User: How does a binder grip a site that mixes exposed strand backbone, small nonpolar patches and charges of both signs? My target is a GRAM domain-containing protein, and the binder is a nanobody.

Target sequence: MSSVPFDLPDINGGLTEIKGLIFLDDEFLVIEFETAFLGEFGKEQKTVKIEPAAISQIHLDQGFIRDIISIRPKKTDLLDAIPGSHLGELRLKVWRNRRPLAARLVRDVQATMNRA

Starting nanobody: EVQLQASGGGLVQAGGSLRLSCAASGRSLSDLTSAWFRQAPGKEREFVTAIGGLSGSTSYTDSVKGRFTISRDNAKNTVYLEMNSLKPEDTAVYYCATSEDPEGTDASKWYAYDYWGQGTQVTVSS

Here is the predicted structure of the unmutated complex.
């Protein structure tokens, strides 16, 4: 099973970090993440599962150093468990060396969205 | 894409030994950091040990030092975990994982790993 490491470093003015893995299993887009204050305190692991049919848009925005997996669900409350969503969009930063894996993930989710 | 198959788990009495295998296909492990993680019911995924792809350097969580040994056989494209002096608290599902980053970011962090095996159950009875 392949997964794409991501981070959300700009939470709470940079005082809270979110790092995790995003992947597609047989039924869900799965987001596993860890939150930590100042990198060390209050570490907590969480899992959010999103049915592909509940996603309105997913795409990969390619950058010079970092790419972004952008996810927009049909209902914005699906992102409530993930800090850092903005205006109904979740933007996951990934390192460019994971671009092939990120691109494959996005294509696979899009294909599953279209079958539902 | 790398596919990982973990095997070798089972039921063993405390003080016993097991050897886990993680066979890889699709890519050579010789340039990848490989690791074992474990997860007991109701607990978070825990780092056990890692072996660096380029360096071959090993690291271990404190609770397994001296009892567990990680190794890699590049000819078989397989990573092993040799577990001795097993204790009931070692009971968990054991997962092997590899990372695309060959340069050794924090090998103890589960979110650094791109490829995961399905896991193999280890149960240590008292």
């Amino acid at each position: 099973m392949s997964s794409v490491p991501f981070d959300l470093p700009d939470i709470n003015g940079g005082l809270t970090e979110i790092k995790g893995l995003i992947f597609l299993d047989d039924e869900f887009l799965v987001i596993e993440f860890e939150t930590a204050f100042l990198g060390e305190f209050g570490k907590e692991q969480k899992t959010v599962k999103i049915e592909p049919a509940a996603i309105s848009q997913i795409h990969l925005d390619q950058g010079f150093i970092r790419d972004i997996i952008s996810i927009r669900p049909k209902k914005t409350d699906l992102l409530d468990a993930i800090p850092g969503s903005h205006l109904g969009e979740l933007r996951l930063k990934v390192w460019r060396n994971r671009r092939p894996l990120a691109a494959r993930l996005v294509r696979d989710v899009q294909a599953t969205m279209n079958r539902a | 894409e790398v596919q990982l198959q973990a095997s070798g788990g089972g039921l063993v009495q405390a003080g016993g030994s097991l050897r886990l295998s993680c066979a890889a296909s699709g890519r050579s492990l010789s340039d990848l950091t490989s690791a074992w993680f474990r997860q007991a019911p109701g607990k978070e995924r825990e780092f056990v040990t890692a072996i660096g792809g380029l360096s071959g350097s090993t690291s271990y969580t404190d609770s397994v030092k001296g009892r567990f040994t990680i190794s890699r056989d590049n000819a078989k494209n397989t990573v092993y975990l040799e577990m001795n002096s097993l204790k009931p608290e070692d009971t968990a599902v054991y997962y092997c994982a590899t990372s695309e980053d060959p340069e050794g970011t924090d090998a103890s962090k589960w979110y650094a790993y791109d490829y995961w095996g399905q896991g193999t159950q280890v149960t240590v009875s008292s």

Expert: It has to pair with the backbone and cover the patches while accommodating the charges. All structures and outcomes here are computed predictions, untested by experiment. Numbering runs sequentially along each chain, with no antibody scheme.

In the starting binder's CDR3 loop, Trp110 and Tyr111 lie against the target strands around Gly20. Binder Asp114 pairs its backbone with target Ser3 and forms a salt bridge with target Arg98. From the framework, Trp116 pairs with the backbone of target Met1, and Arg45 forms a salt bridge with target Glu32.

User: Is binding to the target worse or better with S99D/K109W?

Expert: Far worse, by prediction. Originally, binder Ser99 grazes target Arg98, and binder Lys109 sits near the like-charged target Lys43. With both CDR3 edits, the design has no dependable placement on the target, and neither edit can be blamed alone. The starting design remains the running best.

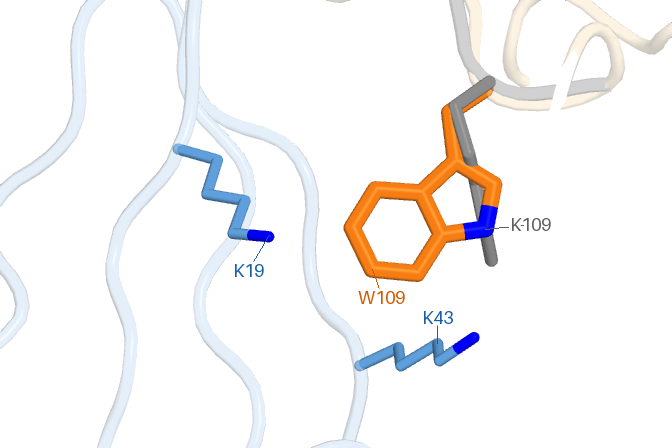
K109W overlaid on the earlier pose, with the old side chain gray, the new one orange, and target Lys19 and Lys43 blue. Throughout, dashed lines are the polar contacts of just the one model drawn; a bond that most other predictions lack is treated as absent in the text.

User: After D114E, does the binder bind the target more or less avidly?

Expert: More avidly, the prediction suggests. Like aspartate, binder Glu114 hydrogen-bonds with target Ser3, rests against Pro5 and Leu101, and forms a salt bridge with Arg98. Since the partners are the same, the extra methylene may simply let the acid reach the arginine more comfortably while the backbone stays paired. This design becomes the running best.

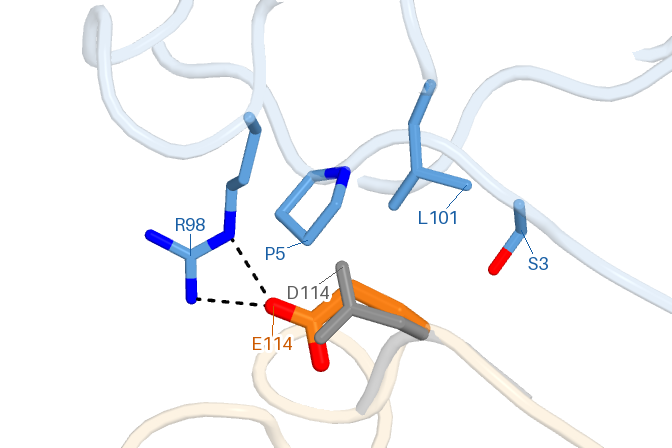
D114E with target Ser3, Pro5, Arg98 and Leu101.

User: Is T105K/Y111W bad news for binding?

Expert: No, good news: predicted binding rises. Binder position 105, in CDR3, has no lasting target contact before or after. Binder Trp111 covers target Lys19, Gly20 and Glu34 as tyrosine does, and its neighbor Trp110 now reaches Glu34 too. A broader ring plausibly suits the flat surface over a glycine, though the two edits are not tested apart. Both carry forward.

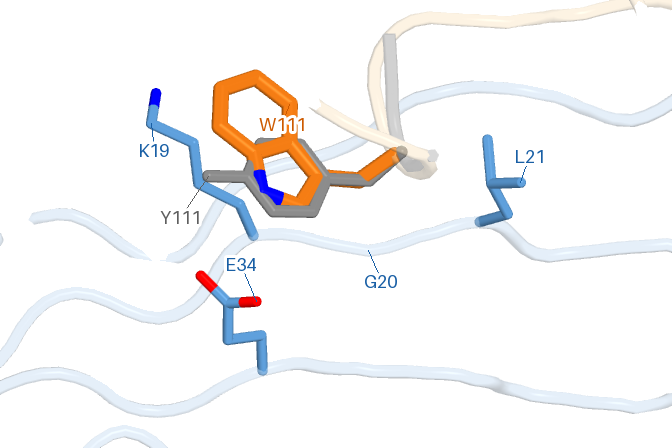
Y111W with target Lys19, Gly20, Leu21 and Glu34.

User: Is binding impaired by Y115Q?

Expert: No, it is predicted to be preserved. Binder Tyr115, in CDR3, touches target Ser2 and Leu101. Glutamine stays against Ser2 and adds a hydrogen bond to it, but loses the leucine. The polar gain may offset the nonpolar loss. The running best keeps tyrosine.

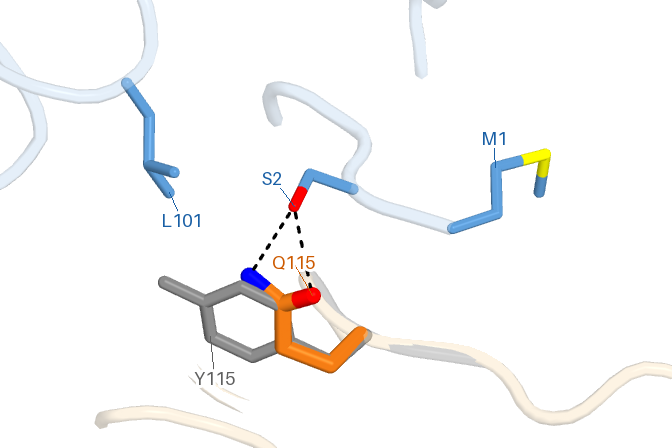
Y115Q with target Met1, Ser2 and Leu101.

User: Is binding worse or better with E114W/Y115W?

Expert: Worse, as modelled. Binder Trp114 keeps the hydrogen bonds with target Ser3 and lies against Pro5, Arg98 and Leu101, but cannot form a salt bridge. Binder Asp101 pairs with that arginine instead. Binder Trp115 retains tyrosine's contacts and adds a hydrogen bond to target Ser2. Losing the well-placed acid could be the cost, as could crowding from adjacent bulky rings. Neither edit is kept.

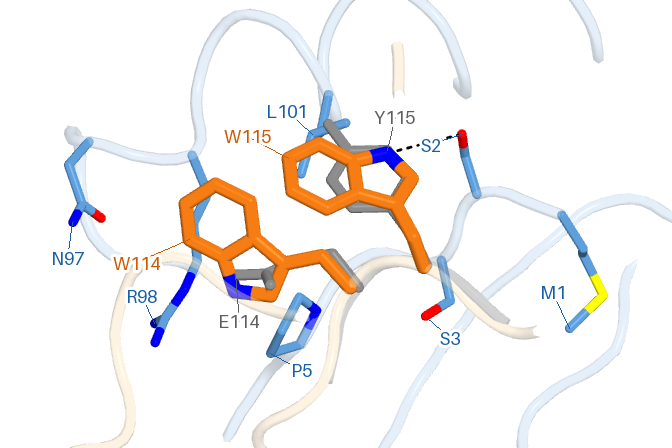
E114W/Y115W with target residues including Ser2, Ser3, Pro5, Arg98 and Leu101.

User: After Y113W, does the nanobody bind more or less avidly?

Expert: Much less avidly, according to the prediction. Binder Tyr113, in CDR3, contributes a backbone hydrogen bond with target Ser3, and with tryptophan no reliable complex emerges. That bond does not explain why the side chain matters, but the larger ring might disturb the loop's shape. The edit is dropped.

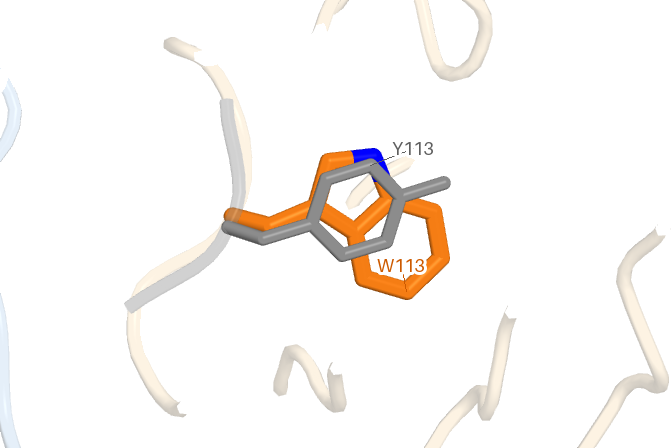
Y113W, with no target residue close enough to draw.

User: Frankly, is W110L/Y115F bad news for binding?

Expert: Yes, predicted binding suffers badly. Binder Trp110 spans target Gly20, Leu21, Glu32, Phe33, Glu34 and Gln45, while binder Tyr115 meets target Ser2 and Leu101. The edited design cannot be placed with confidence. Leucine is the likelier culprit, since it cannot cover an indole's area and position 115 tolerates glutamine, but that is an inference. The running best stands.

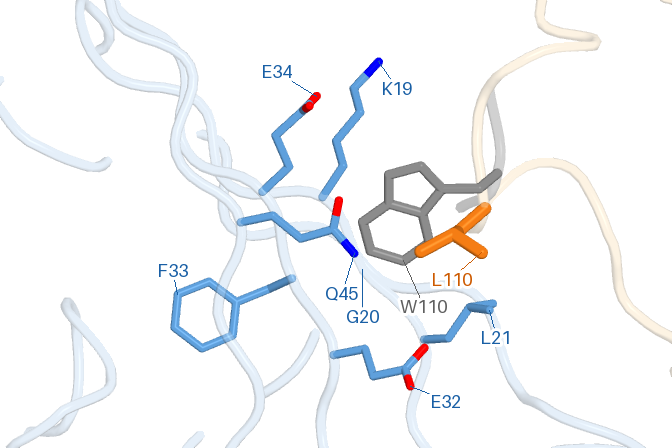
W110L with target Lys19, Gly20, Leu21, Glu32, Phe33, Glu34 and Gln45.

User: Is binding impaired by Y113F/Y115R?

Expert: Yes, it is computed to be impaired. Binder Phe113 keeps the backbone hydrogen bond with target Ser3. Binder Arg115 hydrogen-bonds to target Ser2, but gives up Leu101 and brings a positive charge near target Arg104. Glutamine makes a similar trade without the charge or the penalty, which suggests repulsion, although the missing hydroxyl at 113 may also matter. Both edits are discarded.

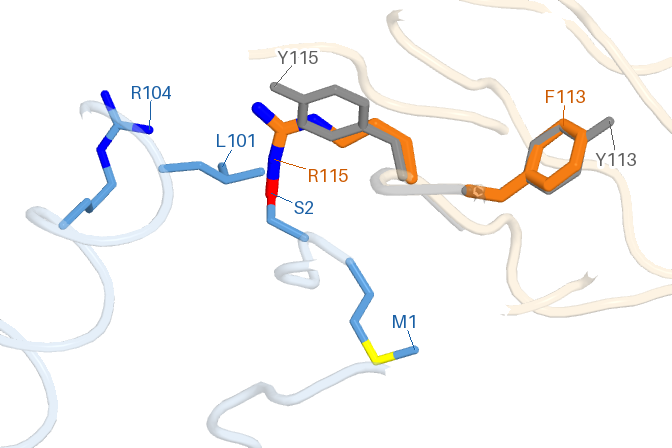
Y113F/Y115R with target Met1, Ser2, Leu101 and Arg104.

User: Does Y113R make binding worse or better?

Expert: Far worse, in the prediction. The complex becomes too uncertain to say what replaces the backbone bond between binder Tyr113 and target Ser3. A flexible, charged chain may fail to support the loop as the ring does. Tyrosine stays.

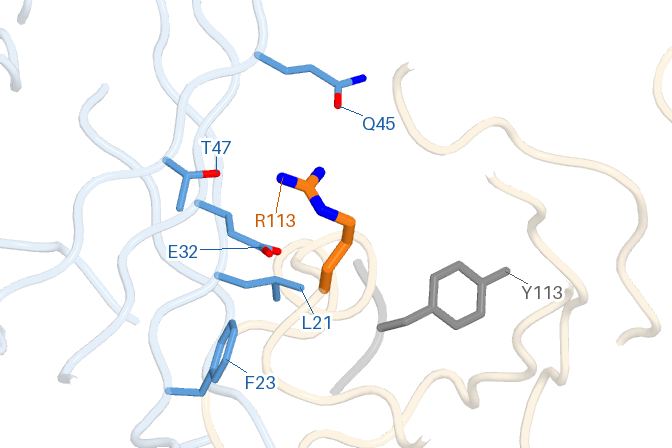
Y113R overlaid on the earlier pose, with target Leu21, Phe23, Glu32, Gln45 and Thr47.

User: After Y113H, does the binder hold the target more or less avidly?

Expert: Apparently neither; predicted binding looks about the same. Binder His113 preserves the backbone bond with target Ser3, and binder Glu100 gains contact with target Arg98. A single aromatic ring may be enough here, which would also fit phenylalanine retaining the bond while tryptophan and arginine unsettle the complex. The running best is unchanged.

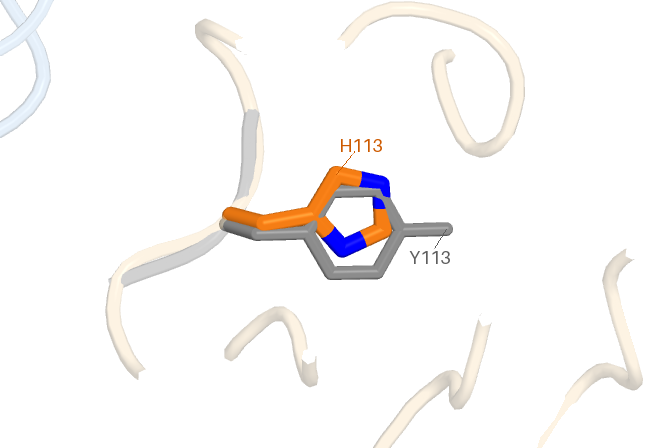
Y113H, with no target residue near enough to show.

User: Is S28P/E100L bad news for binding?

Expert: No, binding is expected to rise. Binder position 28, in CDR1, makes no persistent target contact as either residue. In CDR3, Glu100 only brushes target Leu101, whereas Leu100 settles against target Arg98. Leucine may suit the hydrocarbon stretch of that arginine, whose charge already has a partner, and proline may stiffen CDR1. Their contributions cannot be separated, and both join the running best.

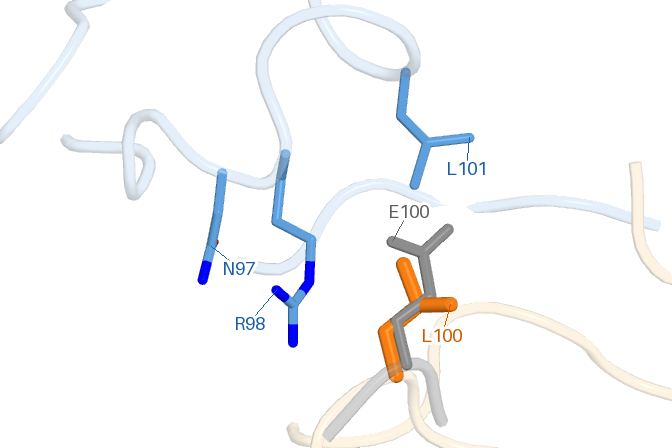
E100L with target Asn97, Arg98 and Leu101.

User: Does K109E impair binding?

Expert: Yes, modelled binding is severely impaired. Binder Lys109 sits near target Lys43, so reversing its charge looks attractive on paper. But Glu109 lies near target Glu34, exchanging one like-charge pairing for another. The shorter glutamate may be less able to turn its charge away into solvent. Lysine is retained.

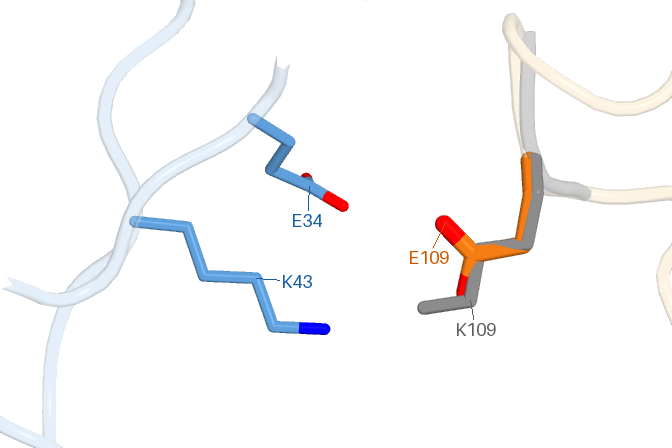
K109E with target Glu34 and Lys43.

User: Is binding worse or better with K109E/A112G?

Expert: Worse than the running best, by prediction. Binder Glu109 again sits near target Glu34, and CDR3 position 112 has no stable target contact as alanine or glycine. The loss is smaller than with K109E alone, perhaps because glycine lets the loop relax. Neither edit carries forward.

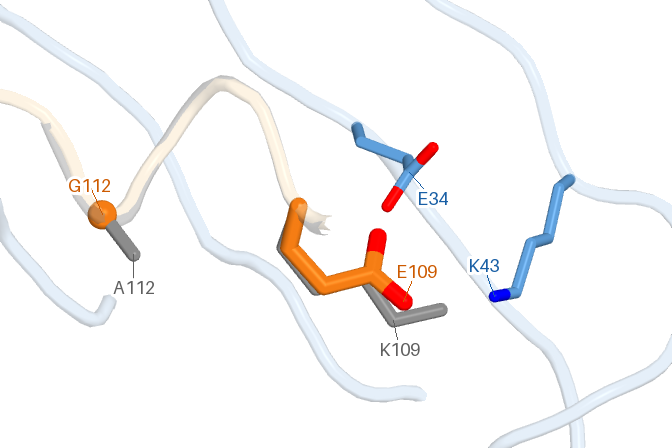
K109E/A112G with target Glu34 and Lys43.

User: After L54Y/D106Y, does the nanobody bind more or less avidly?

Expert: Neither, it seems; computed binding is about level. Binder Leu54 in CDR2 and Asp106 in CDR3 do not consistently touch the target, and nor do the tyrosines replacing them. The added rings presumably have nothing on the target to cover, and the design is set aside.

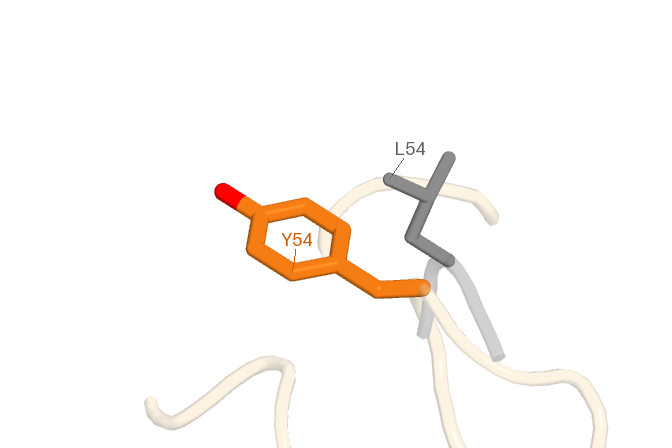
L54Y, with no target residue within drawing range.

User: Does Y113R/E114R spell bad news for binding?

Expert: Yes, predicted binding falls sharply. In the running best, both binder residues hydrogen-bond with target Ser3, and Glu114 pairs with target Arg98. With two arginines, no trustworthy arrangement appears. Facing Arg98 with a positive charge is probably unhelpful, but Y113R alone causes a large loss, so the cost of E114R is unknown. Neither is adopted.

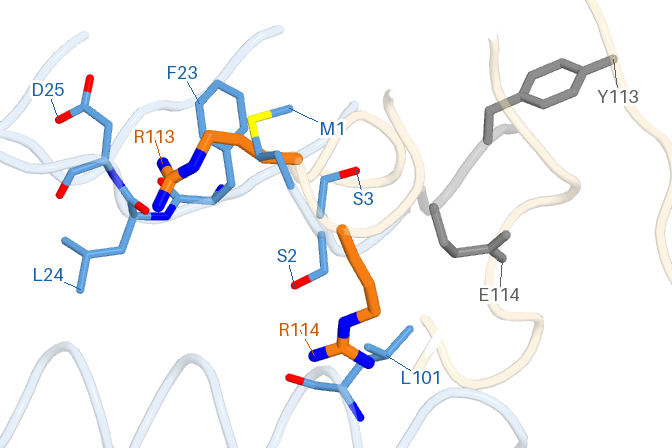
Y113R/E114R overlaid on the earlier pose, with target residues including Ser2, Ser3, Phe23 and Leu101.

User: Is binding impaired by G52L?

Expert: No, it is essentially preserved in the prediction. Binder position 52, in CDR2, forms no sustained target contact as glycine or leucine, so the added bulk seems to be tolerated without contributing. The running best keeps glycine.

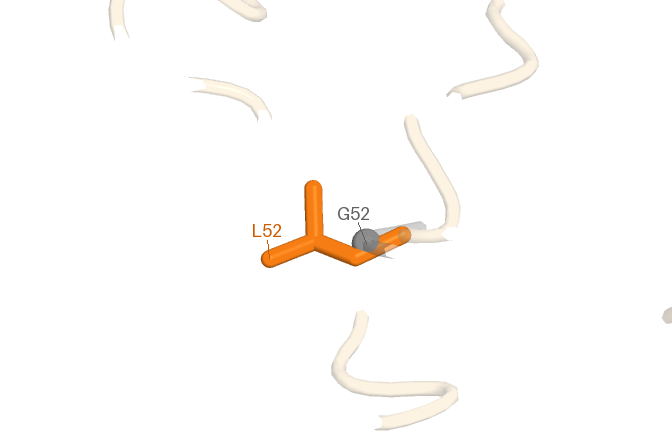
G52L, with no target residue close enough to appear.

User: Which design is best overall?

Expert: The one carrying S28P/E100L/T105K/Y111W/D114E. It is predicted to bind far better than the start, with moderate confidence in its interface.

Final sequence: EVQLQASGGGLVQAGGSLRLSCAASGRPLSDLTSAWFRQAPGKEREFVTAIGGLSGSTSYTDSVKGRFTISRDNAKNTVYLEMNSLKPEDTAVYYCATSLDPEGKDASKWWAYEYWGQGTQVTVSS

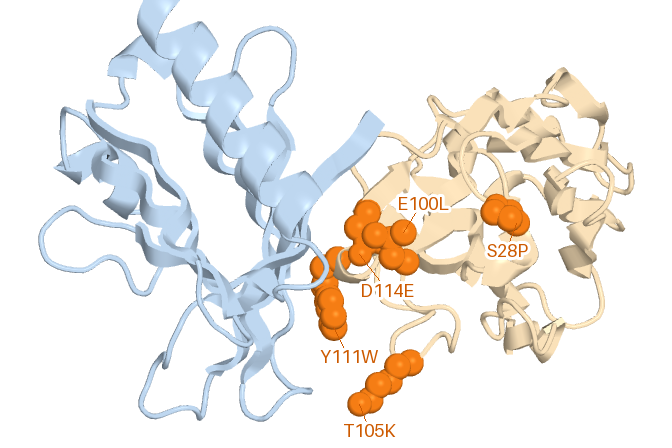
The whole final complex, with the target pale blue, the binder pale orange, and side chains that differ from the start as orange spheres.

User: What does this target want from a binder?

Expert: The predictions favor backbone pairing with the target's first strand, through binder positions 114 and 116, together with broad aromatic rings at 110 and 111 over target Gly20 and its neighbors. At binder 114 they favor glutamate, paired with target Arg98. Leucine at binder 100 fits beside that arginine, although it, like Trp111, is only tested alongside another edit. In the framework, Glu44 and Arg45 add polar contacts with target Gln45 and Glu32.

Binder 113 appears to need a single ring, such as tyrosine or histidine, and 115 accepts tyrosine or glutamine. The predictions disfavor tryptophan or arginine at 113, and glutamate at 109 near target Glu34. Paired edits also caution against shrinking binder Trp110, removing the acid at 114, or placing a positive charge at 115 near target Arg104. Extra bulk at binder 52, 54 and 106, which make no lasting contact, brings no predicted gain.